Interviewer: The target is a DUF3227 domain-containing protein from Candidatus Bathyarchaeota archaeon, and the binder is a minibinder of 80 residues.
Target sequence: MINAVEKGEGWNAFFVEVVDETLKQILKEDGAKVIYEFLENHSCLKLEEISDKPEVFSASLEMLMASAARVIEQMILKKLYSELGLKFEEKKGCGFPDYIKELRKSAVDKE
Starting binder sequence: NKKEEEKEIIRKLLRLIAFLEPRLEGGDDDFDDDDIKFIFDFVDEAEDKANDVKDPKKKKIIRKLLDRLHKILDEIVKKQ

The two are predicted to dock like this:
Amino acid sequence: MINAVEKGEGWNAFFVEVVDETLKQILKEDGAKVIYEFLENHSCLKLEEISDKPEVFSASLEMLMASAARVIEQMILKKLYSELGLKFEEKKGCGFPDYIKELRKSAVDKE
Amino acid sequence: NKKEEEKEIIRKLLRLIAFLEPRLEGGDDDFDDDDIKFIFDFVDEAEDKANDVKDPKKKKIIRKLLDRLHKILDEIVKKQ
Repeated sequence: MINAVEKGEGWNAFFVEVVDETLKQILKEDGAKVIYEFLENHSCLKLEEISDKPEVFSASLEMLMASAARVIEQMILKKLYSELGLKFEEKKGCGFPDYIKELRKSAVDKE
Repeated sequence: NKKEEEKEIIRKLLRLIAFLEPRLEGGDDDFDDDDIKFIFDFVDEAEDKANDVKDPKKKKIIRKLLDRLHKILDEIVKKQ
């Protein structure tokens, strides 16, 4: 996992796996499927593309889930940071895309 | 229209589940009696509307989300 993430090509698989696990934990399989269908139908965002467009993912999730999107995003972030051996700390003025950018940079810099 | 209403039911169920599920793991704040009553009233309304949904795919999704929500609510009430 970490070696594949460090090469950049595995980042997407890692990110998608964490998102999928988080959504299924909260909503089970059928609920996660509704979210994936919304992302594709309303935002033209396929699951395999979400790591490249975290701002679109976050905005789309907020359209569907309203304030519950923040709950889901924080769960995703805590798991992403934990899997990389990092501690998630909220920073003033940072949104979901900012944290994803930070994580991707951290994964590359460990090479 | 009925299609938009069905989508709205699904969206509200998803949102409620996402708000409630994390509280099972570390619920520091209890729901007050008004919050619990509002949630159960909404569930009752969703059950009634689910019986009128004709699209079998949406009806199945609504039923599964309601089953998930009932399980979560059951556990929240037991903890309080």
How does the starting design sit on the target?

Designer: Everything here, structures and outcomes alike, is computed; no assay stands behind it. In the model, the binder lays helices 1 and 3 against a mostly helical patch of the target. On helix 1, the binder's Leu14 has the widest set of contacts, resting on the target's Leu27, Gly31, Val34 and Met65. Around it, Arg11 covers target Leu64, Ile17 meets Ile26 and Leu27, Ala18 sits on Ile72, Phe19 covers Ser67, Ala68 and Val71, and Glu21 lies on Ile26. Arg15 hydrogen-bonds through its side chain to the backbone of target Leu64 and lies over Met65 and Ala66.

Helix 3 is more polar. The binder's Lys57 forms a salt bridge with target Glu37, Ile61 rests on Val34, and Lys64 lies on Asp30. Arg68 hydrogen-bonds to the backbone of Gln25 and Ile26, though it also sits close to Lys28, which has the same charge. This design is the first reference.

Interviewer: Trial 1 carries two mutations on helix 1: alanine 18 to aspartate and glutamate 21 to aspartate. What happens?

Designer: The pair is predicted to be strongly deleterious, so the reference stays. Ala18 had been resting on target Ile72 and Glu21 on target Ile26; with both changed, the model finds no placement it can trust. A likely reason is that Asp18 puts a charge against a nonpolar isoleucine. The trial can't separate the two mutations.

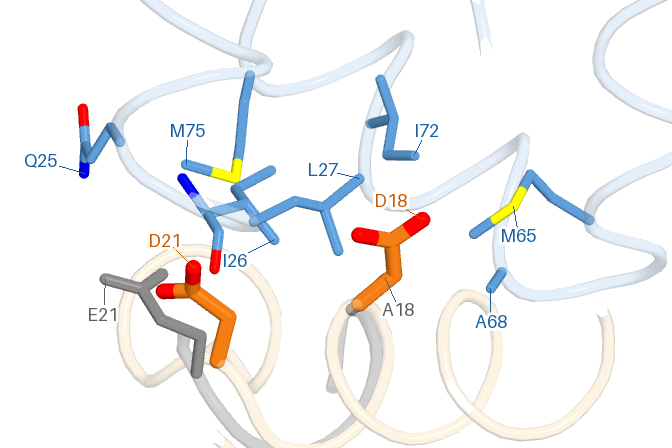
Binder mutations alanine 18 to aspartate and glutamate 21 to aspartate, laid onto the earlier pose near target Ile26 and Ile72, with old side chains gray, new ones orange and target residues blue. In every panel, a dashed line is a polar contact in that particular model; the description keeps to bonds found in a majority of the models.

Interviewer: Trial 2 stays on that helix, with alanine 18 to arginine and phenylalanine 19 to proline.

Designer: The modelled interaction gets much weaker, and the reference is unchanged. Ala18 is small and sits on target Ile72, while Phe19 spreads over Ser67, Ala68 and Val71. No reliable pose survives the double change. Arginine is both large and charged where a small nonpolar residue had been, which may be part of the problem, but proline 19 could be just as responsible.

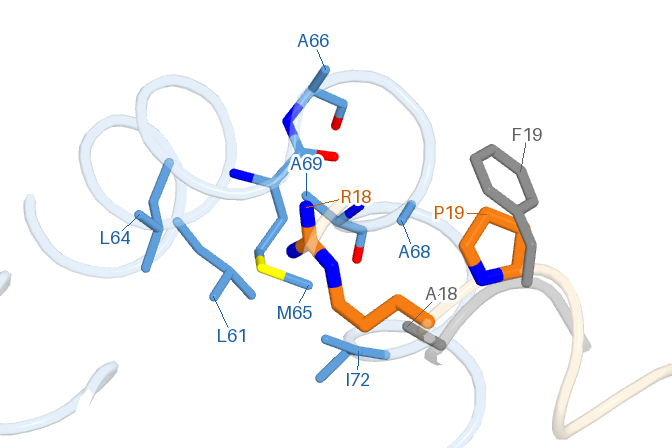
Binder mutations alanine 18 to arginine and phenylalanine 19 to proline, laid onto the earlier pose near target Met65, Ala68 and Ile72.

Interviewer: Trial 3 has phenylalanine 19 to leucine together with proline 22 to glycine.

Designer: This one is predicted to be beneficial, and it becomes the new reference. The contacts don't obviously say why. Leu19 keeps only target Ala68, giving up Ser67 and Val71. Residue 22 grazes Val71 and Met75 both before and after. The one gain is nearby, where the binder's Glu25 now lies against target Met75. The credit belongs to the pair.

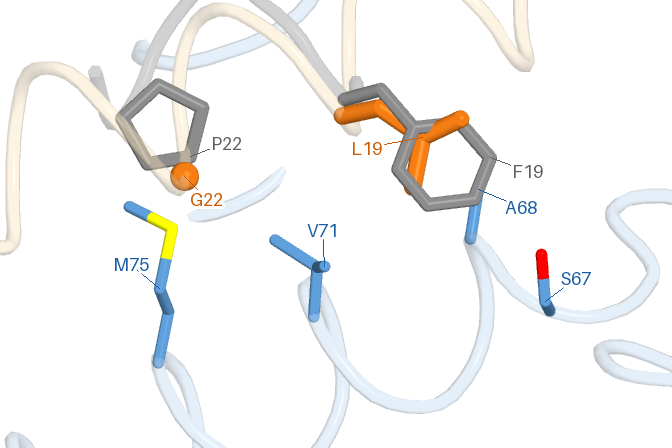
Binder mutations phenylalanine 19 to leucine and proline 22 to glycine, near target Ser67, Ala68, Val71 and Met75.

Interviewer: Trial 4 starts from that reference and combines leucine 19 to isoleucine with lysine 57 to leucine.

Designer: Predicted to be deleterious, by a wide margin; the reference holds. Leu19 had covered target Ala68, and Lys57, on helix 3, had come just within reach of target Glu37. The model no longer gives a dependable pose. Leucine can't offer a positive charge to Glu37, which may matter, yet the isoleucine swap might also contribute.

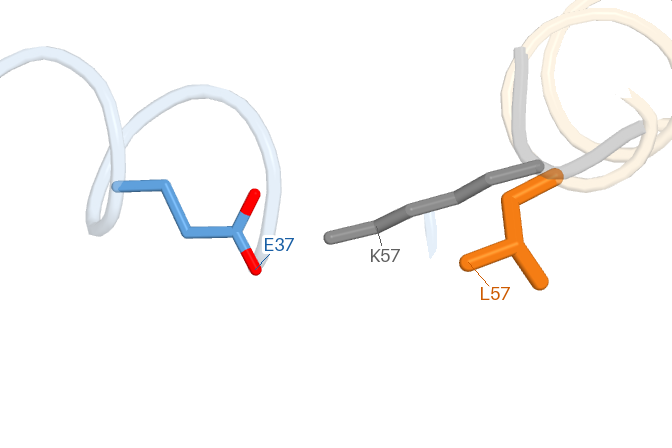
Binder mutation lysine 57 to leucine, laid onto the earlier pose beside target Glu37.

Interviewer: Trial 5 looks conservative: leucine 14 to isoleucine and arginine 15 to lysine.

Designer: Even so, the modelled interaction becomes far weaker, and the reference remains. Leu14 had rested on target Leu27, Gly31, Val34 and Met65. Arg15 had held the backbone of Leu64 while covering Met65, Ala66 and Ala68. Nonpolar character and positive charge are both preserved, so those properties alone don't seem to be enough here. With no confident placement, the contacts can't say which swap does the damage.

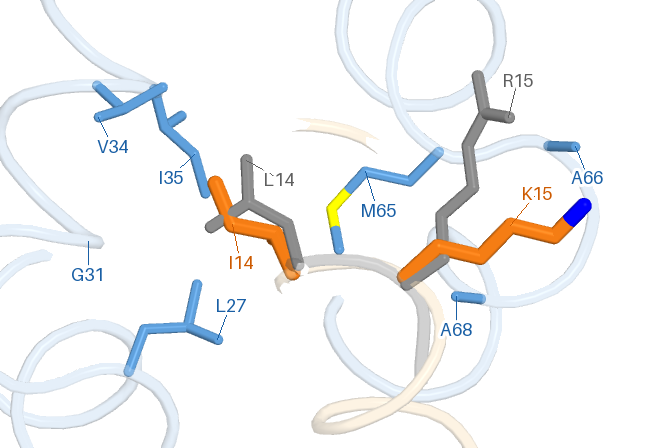
Binder mutations leucine 14 to isoleucine and arginine 15 to lysine, near target Leu27, Val34, Met65 and Ala68.

Interviewer: In trial 6, arginine 11 becomes leucine, and lysine 57 to leucine appears again.

Designer: The pair is predicted to be heavily deleterious, and the reference doesn't move. Arg11 had lain across target Leu64, and Lys57 had been near Glu37. Again the predicted placement is unreliable. Two positive charges are gone, one of them next to the acidic Glu37, and that is a plausible cause. It isn't proof against leucine at either position by itself.

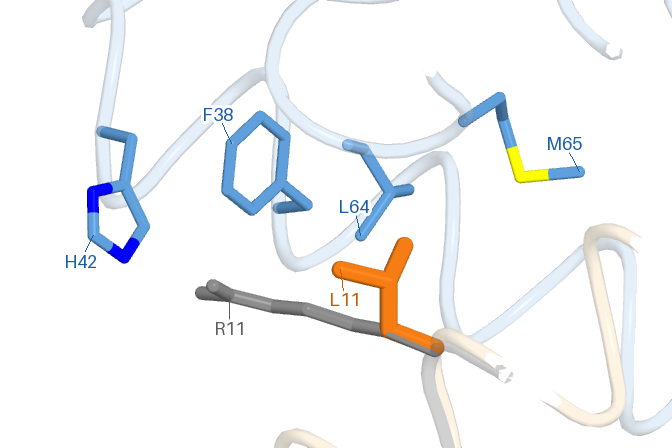
Binder mutation arginine 11 to leucine, laid onto the earlier pose near target Phe38, Leu64 and Met65.

Interviewer: Trial 7 moves toward the start of helix 1, with lysine 7 to tryptophan, plus glutamate 21 to methionine.

Designer: The modelled interaction gets stronger, and this design becomes the reference. Lys7 had no steady partner on the target; Trp7 reaches Val34, Phe38 and Leu64. Residue 21 stays on target Ile26, now with a nonpolar side chain in place of a charged one. Both changes put greasy surface against greasy surface, which probably helps, although their shares can't be told apart.

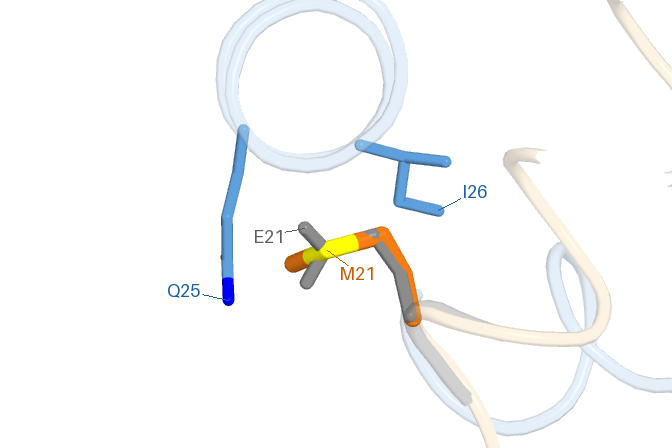
Binder mutation glutamate 21 to methionine, near target Gln25 and Ile26.

Interviewer: Trial 8 has three mutations: glycine 26 to asparagine at the end of helix 1, and lysine 58 to threonine and leucine 66 to alanine on helix 3.

Designer: Together they are predicted to be beneficial, and the reference moves to this design. The interface offers little explanation. Asn26 only grazes target Lys78, and residues 58 and 66 have no steady contact with the target before or after. Any benefit may come from somewhere other than direct contact, but the modelled contacts can't show where.

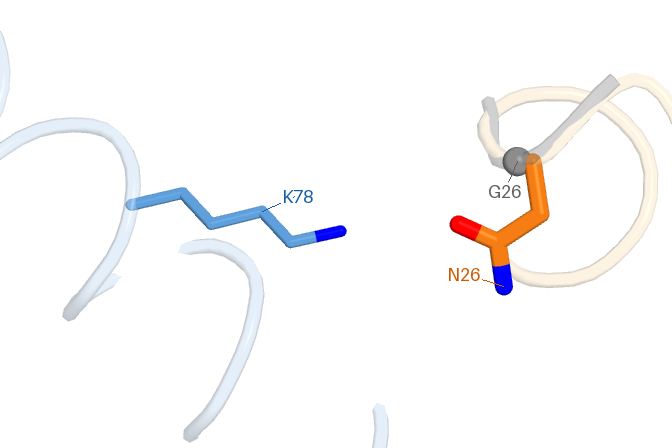
Binder mutation glycine 26 to asparagine, near target Lys78.

Interviewer: Trial 9 pairs methionine 21 to leucine with isoleucine 61 to lysine, at the position that faces target Val34.

Designer: The modelled interaction gets weaker, so the reference is kept. Leu21 still rests on target Ile26. Lys61 still touches Val34 and even adds a salt bridge to Glu37. That extra bridge doesn't rescue the design; perhaps a charged side chain is a poor exchange for isoleucine beside a valine. The leucine swap may also play a part.

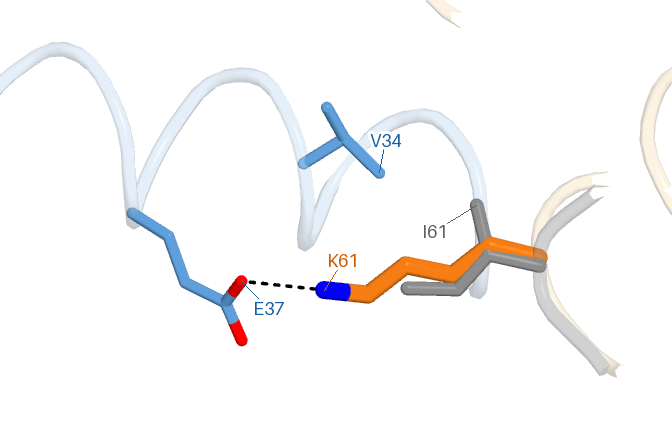
Binder mutation isoleucine 61 to lysine, near target Val34 and Glu37.

Interviewer: Trial 10 adds bulk: leucine 14 to tryptophan and alanine 18 to isoleucine.

Designer: Predicted to be deleterious, and strongly; the reference stays put. Yet the contact list grows. In the reference, Leu14 touches target Leu27 and Met65, whereas Trp14 touches Leu27, Val34, Ile35 and Leu64. Ile18 spreads from Ile72 to Ile26, Leu27, Met65, Ala68 and Val71, and Lys64 gains a salt bridge with Asp30. What disappears is Arg15's hydrogen bond to the backbone of Leu64. The added size may cost that bond, so more contact isn't automatically better.

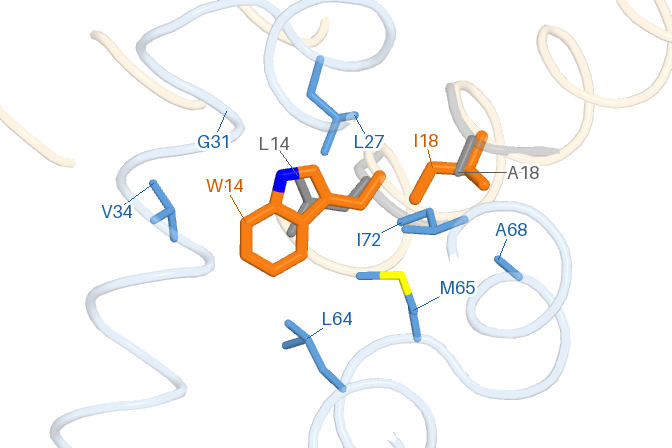
Binder mutations leucine 14 to tryptophan and alanine 18 to isoleucine, near target Leu27, Val34, Leu64 and Ile72.

Interviewer: Trial 11 goes polar at position 14, with leucine 14 to asparagine, alongside glycine 22 to tyrosine.

Designer: The modelled interaction is much weaker, and the reference is untouched. Asn14 keeps target Leu27 and Met65, adds Gly31, and hydrogen-bonds to that glycine's backbone. Tyr22 covers Val71 and Met75 and hydrogen-bonds to Gln74, where Gly22 had only grazed Val71. Binder Ile10 also picks up Val34. Against this, Ile17 loses Ile26, Glu25 loses Met75 and Ile61 loses Val34. A polar residue among nonpolar neighbors is a likely weakness, but the tyrosine clouds the verdict.

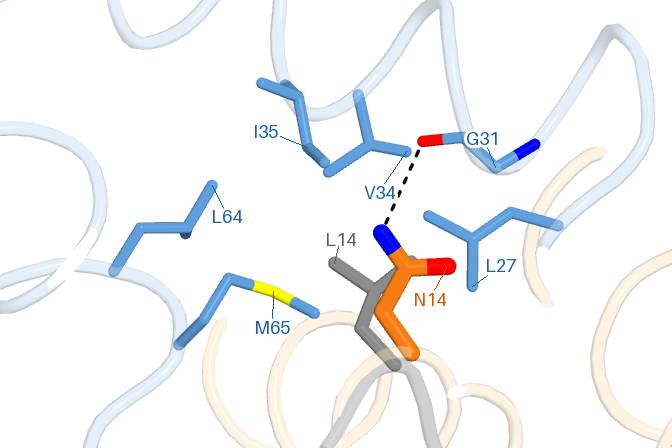
Binder mutation leucine 14 to asparagine, near target Leu27, Gly31, Val34 and Met65.

Interviewer: Trial 12 tries leucine 14 to phenylalanine with leucine 19 to serine.

Designer: This combination is predicted to be severely deleterious, leaving the reference in place. Phe14 touches more of the target than leucine does: Val34, Ile35 and Leu64 as well as Leu27 and Met65. Lys64 also bridges to Asp30. But Ser19 loses Ala68, Trp7 loses Val34, and Arg15 again loses its hydrogen bond to Leu64's backbone. Serine's small, polar side chain plausibly explains the first loss; the others can't be pinned on one mutation.

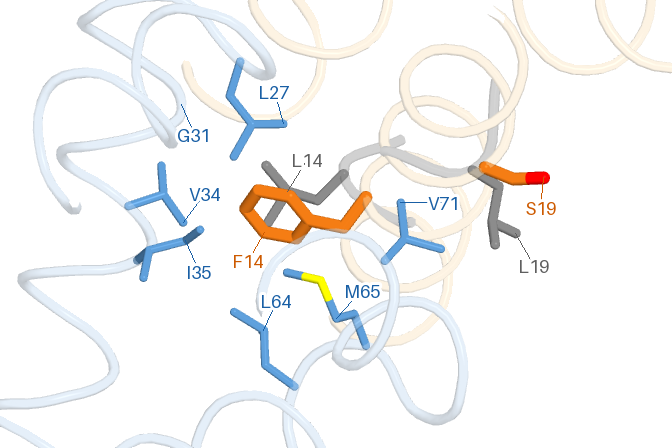
Binder mutations leucine 14 to phenylalanine and leucine 19 to serine, near target Leu27, Val34, Leu64 and Met65.

Interviewer: Trial 13 has three mutations on helix 1: leucine 14 to lysine, methionine 21 to phenylalanine and glutamate 25 to methionine.

Designer: A large predicted loss, and no change of reference. The binder shifts to a different pose, and none of the three new residues keeps a steady target contact. Before, Leu14 held Leu27 and Met65, Met21 held Ile26, and Glu25 lay on Met75. Placing lysine's charge in the nonpolar area around residue 14 may help drive the binder away, though all three changes arrive together.

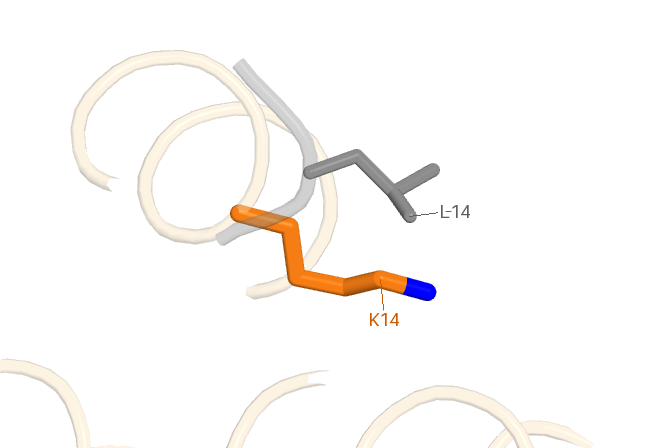
Binder mutation leucine 14 to lysine, with the old binder laid onto the new pose and no target residue close enough to be drawn.

Interviewer: Trial 14 also has three: leucine 14 to arginine, arginine 15 to tyrosine and, on helix 3, isoleucine 61 to valine.

Designer: The modelled interaction weakens drastically, so the reference carries on. No trustworthy pose emerges. The reference has Leu14 on target Leu27 and Met65, Arg15 hydrogen-bonded to Leu64's backbone and lying on Met65, and Ile61 on Val34. Moving a charge into position 14 while removing the one at 15 is a reasonable suspect. The milder change at 61 can't be judged from this trial.

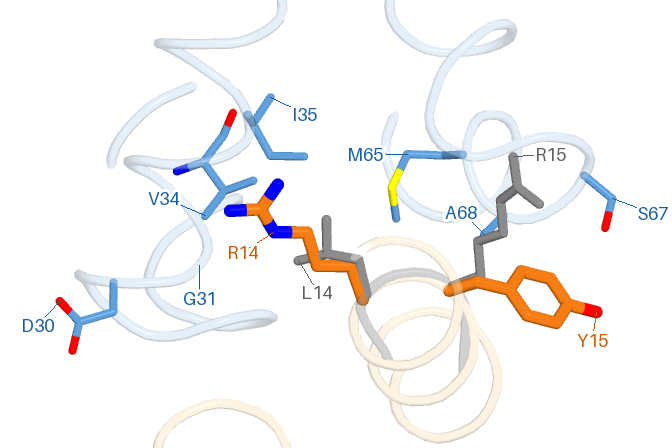
Binder mutations leucine 14 to arginine and arginine 15 to tyrosine, laid onto the earlier pose near target Val34, Ile35, Met65 and Ala68.

Interviewer: Trial 15 brings back two starting residues, through leucine 19 to phenylalanine and glycine 22 to proline, and adds leucine 14 to alanine.

Designer: Predicted to be strongly deleterious; the reference survives. Ala14 keeps target Met65 but loses Leu27, as its smaller side chain would suggest. Phe19 recovers Ser67 and Val71 beside Ala68, and Pro22 rests on Val71 and Met75. Ile10 gains Val34 and Arg68 gains Leu27, while Glu25 lets go of Met75. Those gains don't make up the difference, and the fault can't be assigned to alanine alone.

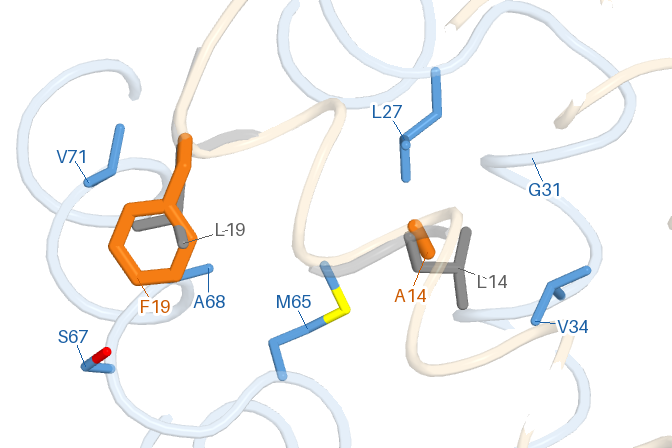
Binder mutations leucine 14 to alanine and leucine 19 to phenylalanine, near target Leu27, Met65, Ala68 and Val71.

Interviewer: Trial 16 touches the polar rim: glutamate 25 to aspartate, lysine 64 to asparagine and arginine 68 to tryptophan.

Designer: The set is predicted to be neutral, and the reference is retained. Asp25 stays on target Met75 and adds a salt bridge with Lys78. Asn64 replaces lysine's contact with Asp30 by a hydrogen bond. Trp68 still hydrogen-bonds to Ile26's backbone, loses the bond to Gln25's, and covers Leu27 and Lys28. Each position finds a substitute contact, which may be why the total barely shifts, though opposing effects could also cancel.

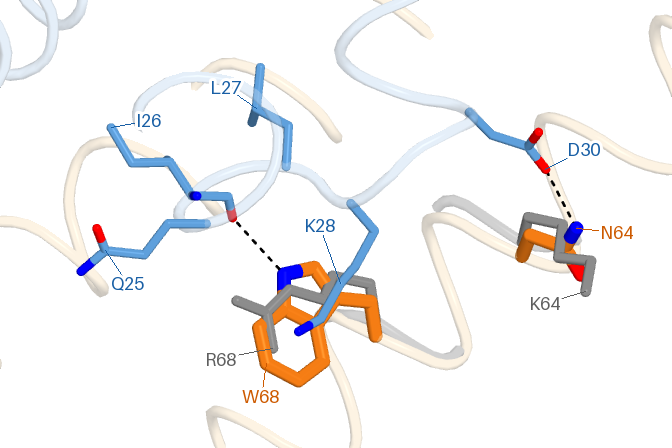
Binder mutations lysine 64 to asparagine and arginine 68 to tryptophan, near target Ile26, Leu27, Lys28 and Asp30.

Interviewer: Trial 17 changes both helix 1 arginines: arginine 11 to proline and arginine 15 to tyrosine.

Designer: The modelled interaction gets weaker, and the reference stands. Pro11 still rests on target Leu64. Tyr15 moves to Ala68, giving up Met65 and the hydrogen bond to Leu64's backbone. Leu14 gains Leu64, but Trp7 loses Val34 and Leu19 loses Ala68. The missing hydrogen bond is a sensible candidate for the cause, with the proline as an unresolved companion.

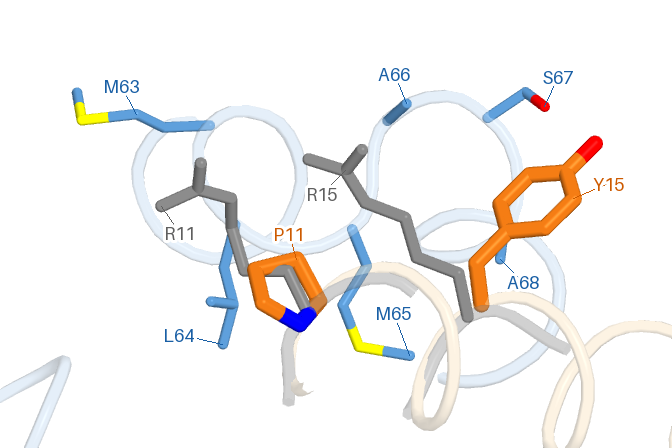
Binder mutations arginine 11 to proline and arginine 15 to tyrosine, near target Leu64, Met65 and Ala68.

Interviewer: Trial 18 is on helix 3, with lysine 57 to tyrosine and leucine 65 to methionine.

Designer: No real change is expected, so the reference stays. In this reference Lys57 has its salt bridge with target Glu37; Tyr57 swaps it for a hydrogen bond. Met65 settles on Asp30 and Gly31, where Leu65 had only skimmed Leu27 and Gly31. Lys60 gains a salt bridge with Asp30 as Lys64 loses its contact there. Tyrosine's polar group still gives Glu37 a partner, which may account for the even result.

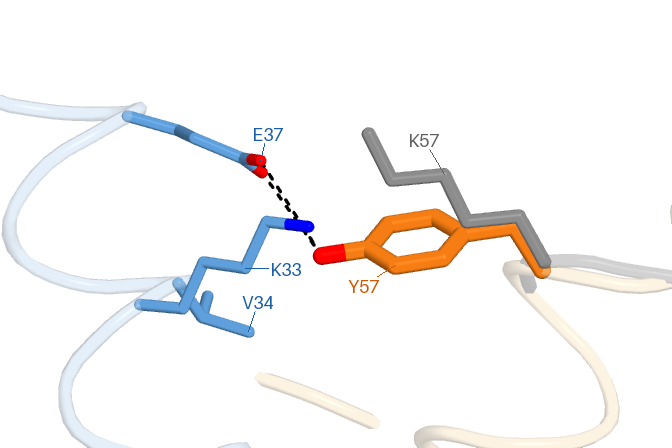
Binder mutation lysine 57 to tyrosine, near target Lys33, Val34 and Glu37.

Interviewer: Trial 19 combines leucine 14 to isoleucine with lysine 57 to glutamate and lysine 64 to tyrosine.

Designer: The prediction is sharply deleterious, and the reference is kept. Ile14 touches Leu27, Val34, Ile35 and Met65, and Tyr64 covers Lys28 and Asp30 and hydrogen-bonds to Asp30's backbone. Arg11 gains a hydrogen bond to Met63's backbone. However, Glu57 has no steady contact, and Arg15 loses its bond to Leu64's backbone. Glutamate near target Glu37 would set like charge against like, a probable part of the loss.

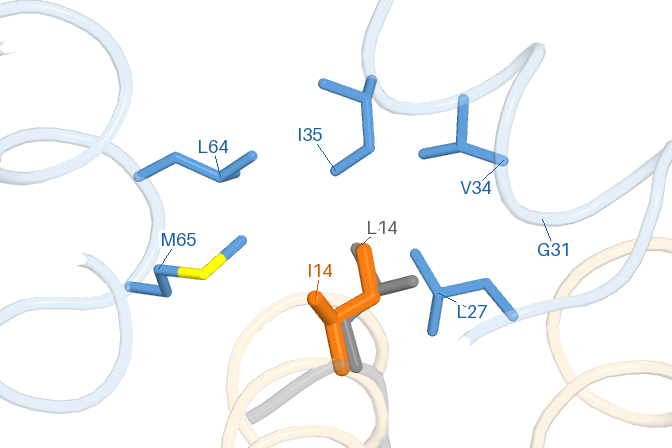
Binder mutation leucine 14 to isoleucine, near target Leu27, Val34, Ile35 and Met65.

Interviewer: Which design finishes as the overall best?

Designer: The one from trial 8. It carries lysine 7 to tryptophan, phenylalanine 19 to leucine, glutamate 21 to methionine, proline 22 to glycine, glycine 26 to asparagine, lysine 58 to threonine and leucine 66 to alanine. Its modelled interaction is far stronger than the starting design's, and its predicted interface is confident.
Final binder sequence: NKKEEEWEIIRKLLRLIALLMGRLENGDDDFDDDDIKFIFDFVDEAEDKANDVKDPKTKKIIRKLADRLHKILDEIVKKQ

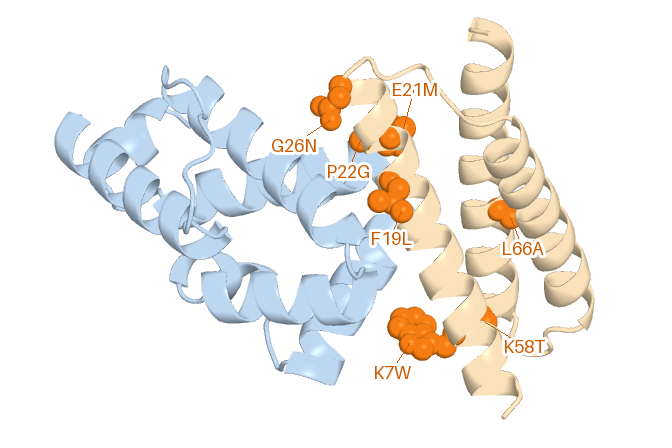
The whole final complex, with the target in pale blue, the binder in pale orange, and the side chains that differ from the start as orange spheres.

Interviewer: What does this target want from a binder?

Designer: The predictions favor a nonpolar strip on helix 1, flanked by well-placed polar contacts. Position 14 looks the least forgiving. Leucine sits on target Leu27 and Met65, and every trial replacing it, whether with isoleucine, alanine, phenylalanine, tryptophan, asparagine, lysine or arginine, comes out far worse. Each had a companion mutation, so the pattern is strong but not isolated.

Next to it, the predictions favor arginine at 15, which hydrogen-bonds to the backbone of target Leu64; trials with lysine or tyrosine there all lose ground, again in company. Position 18 seems to suit small alanine against Ile72, since aspartate, arginine and isoleucine all appear in much weaker designs. Leucine at 19 and glycine at 22 arrive together in a better design, and the alternatives tried later fall in weaker ones. Tryptophan at 7 and methionine at 21 also improve the design as a pair, matching the nonpolar residues they meet.

On helix 3, position 57 favors a partner for target Glu37. Lysine or tyrosine serves, while leucine and glutamate occur only in much weaker combinations. Isoleucine at 61 is the safer choice beside Val34. The rim is more tolerant: aspartate 25, asparagine 64 and tryptophan 68 together leave the prediction level.

What to avoid, then, is charge in the nonpolar strip, a negative charge near Glu37, and extra bulk at position 14, which shows up alongside the loss of Arg15's hydrogen bond. Counting contacts is not enough either, because several designs that gain them are still predicted to bind less well.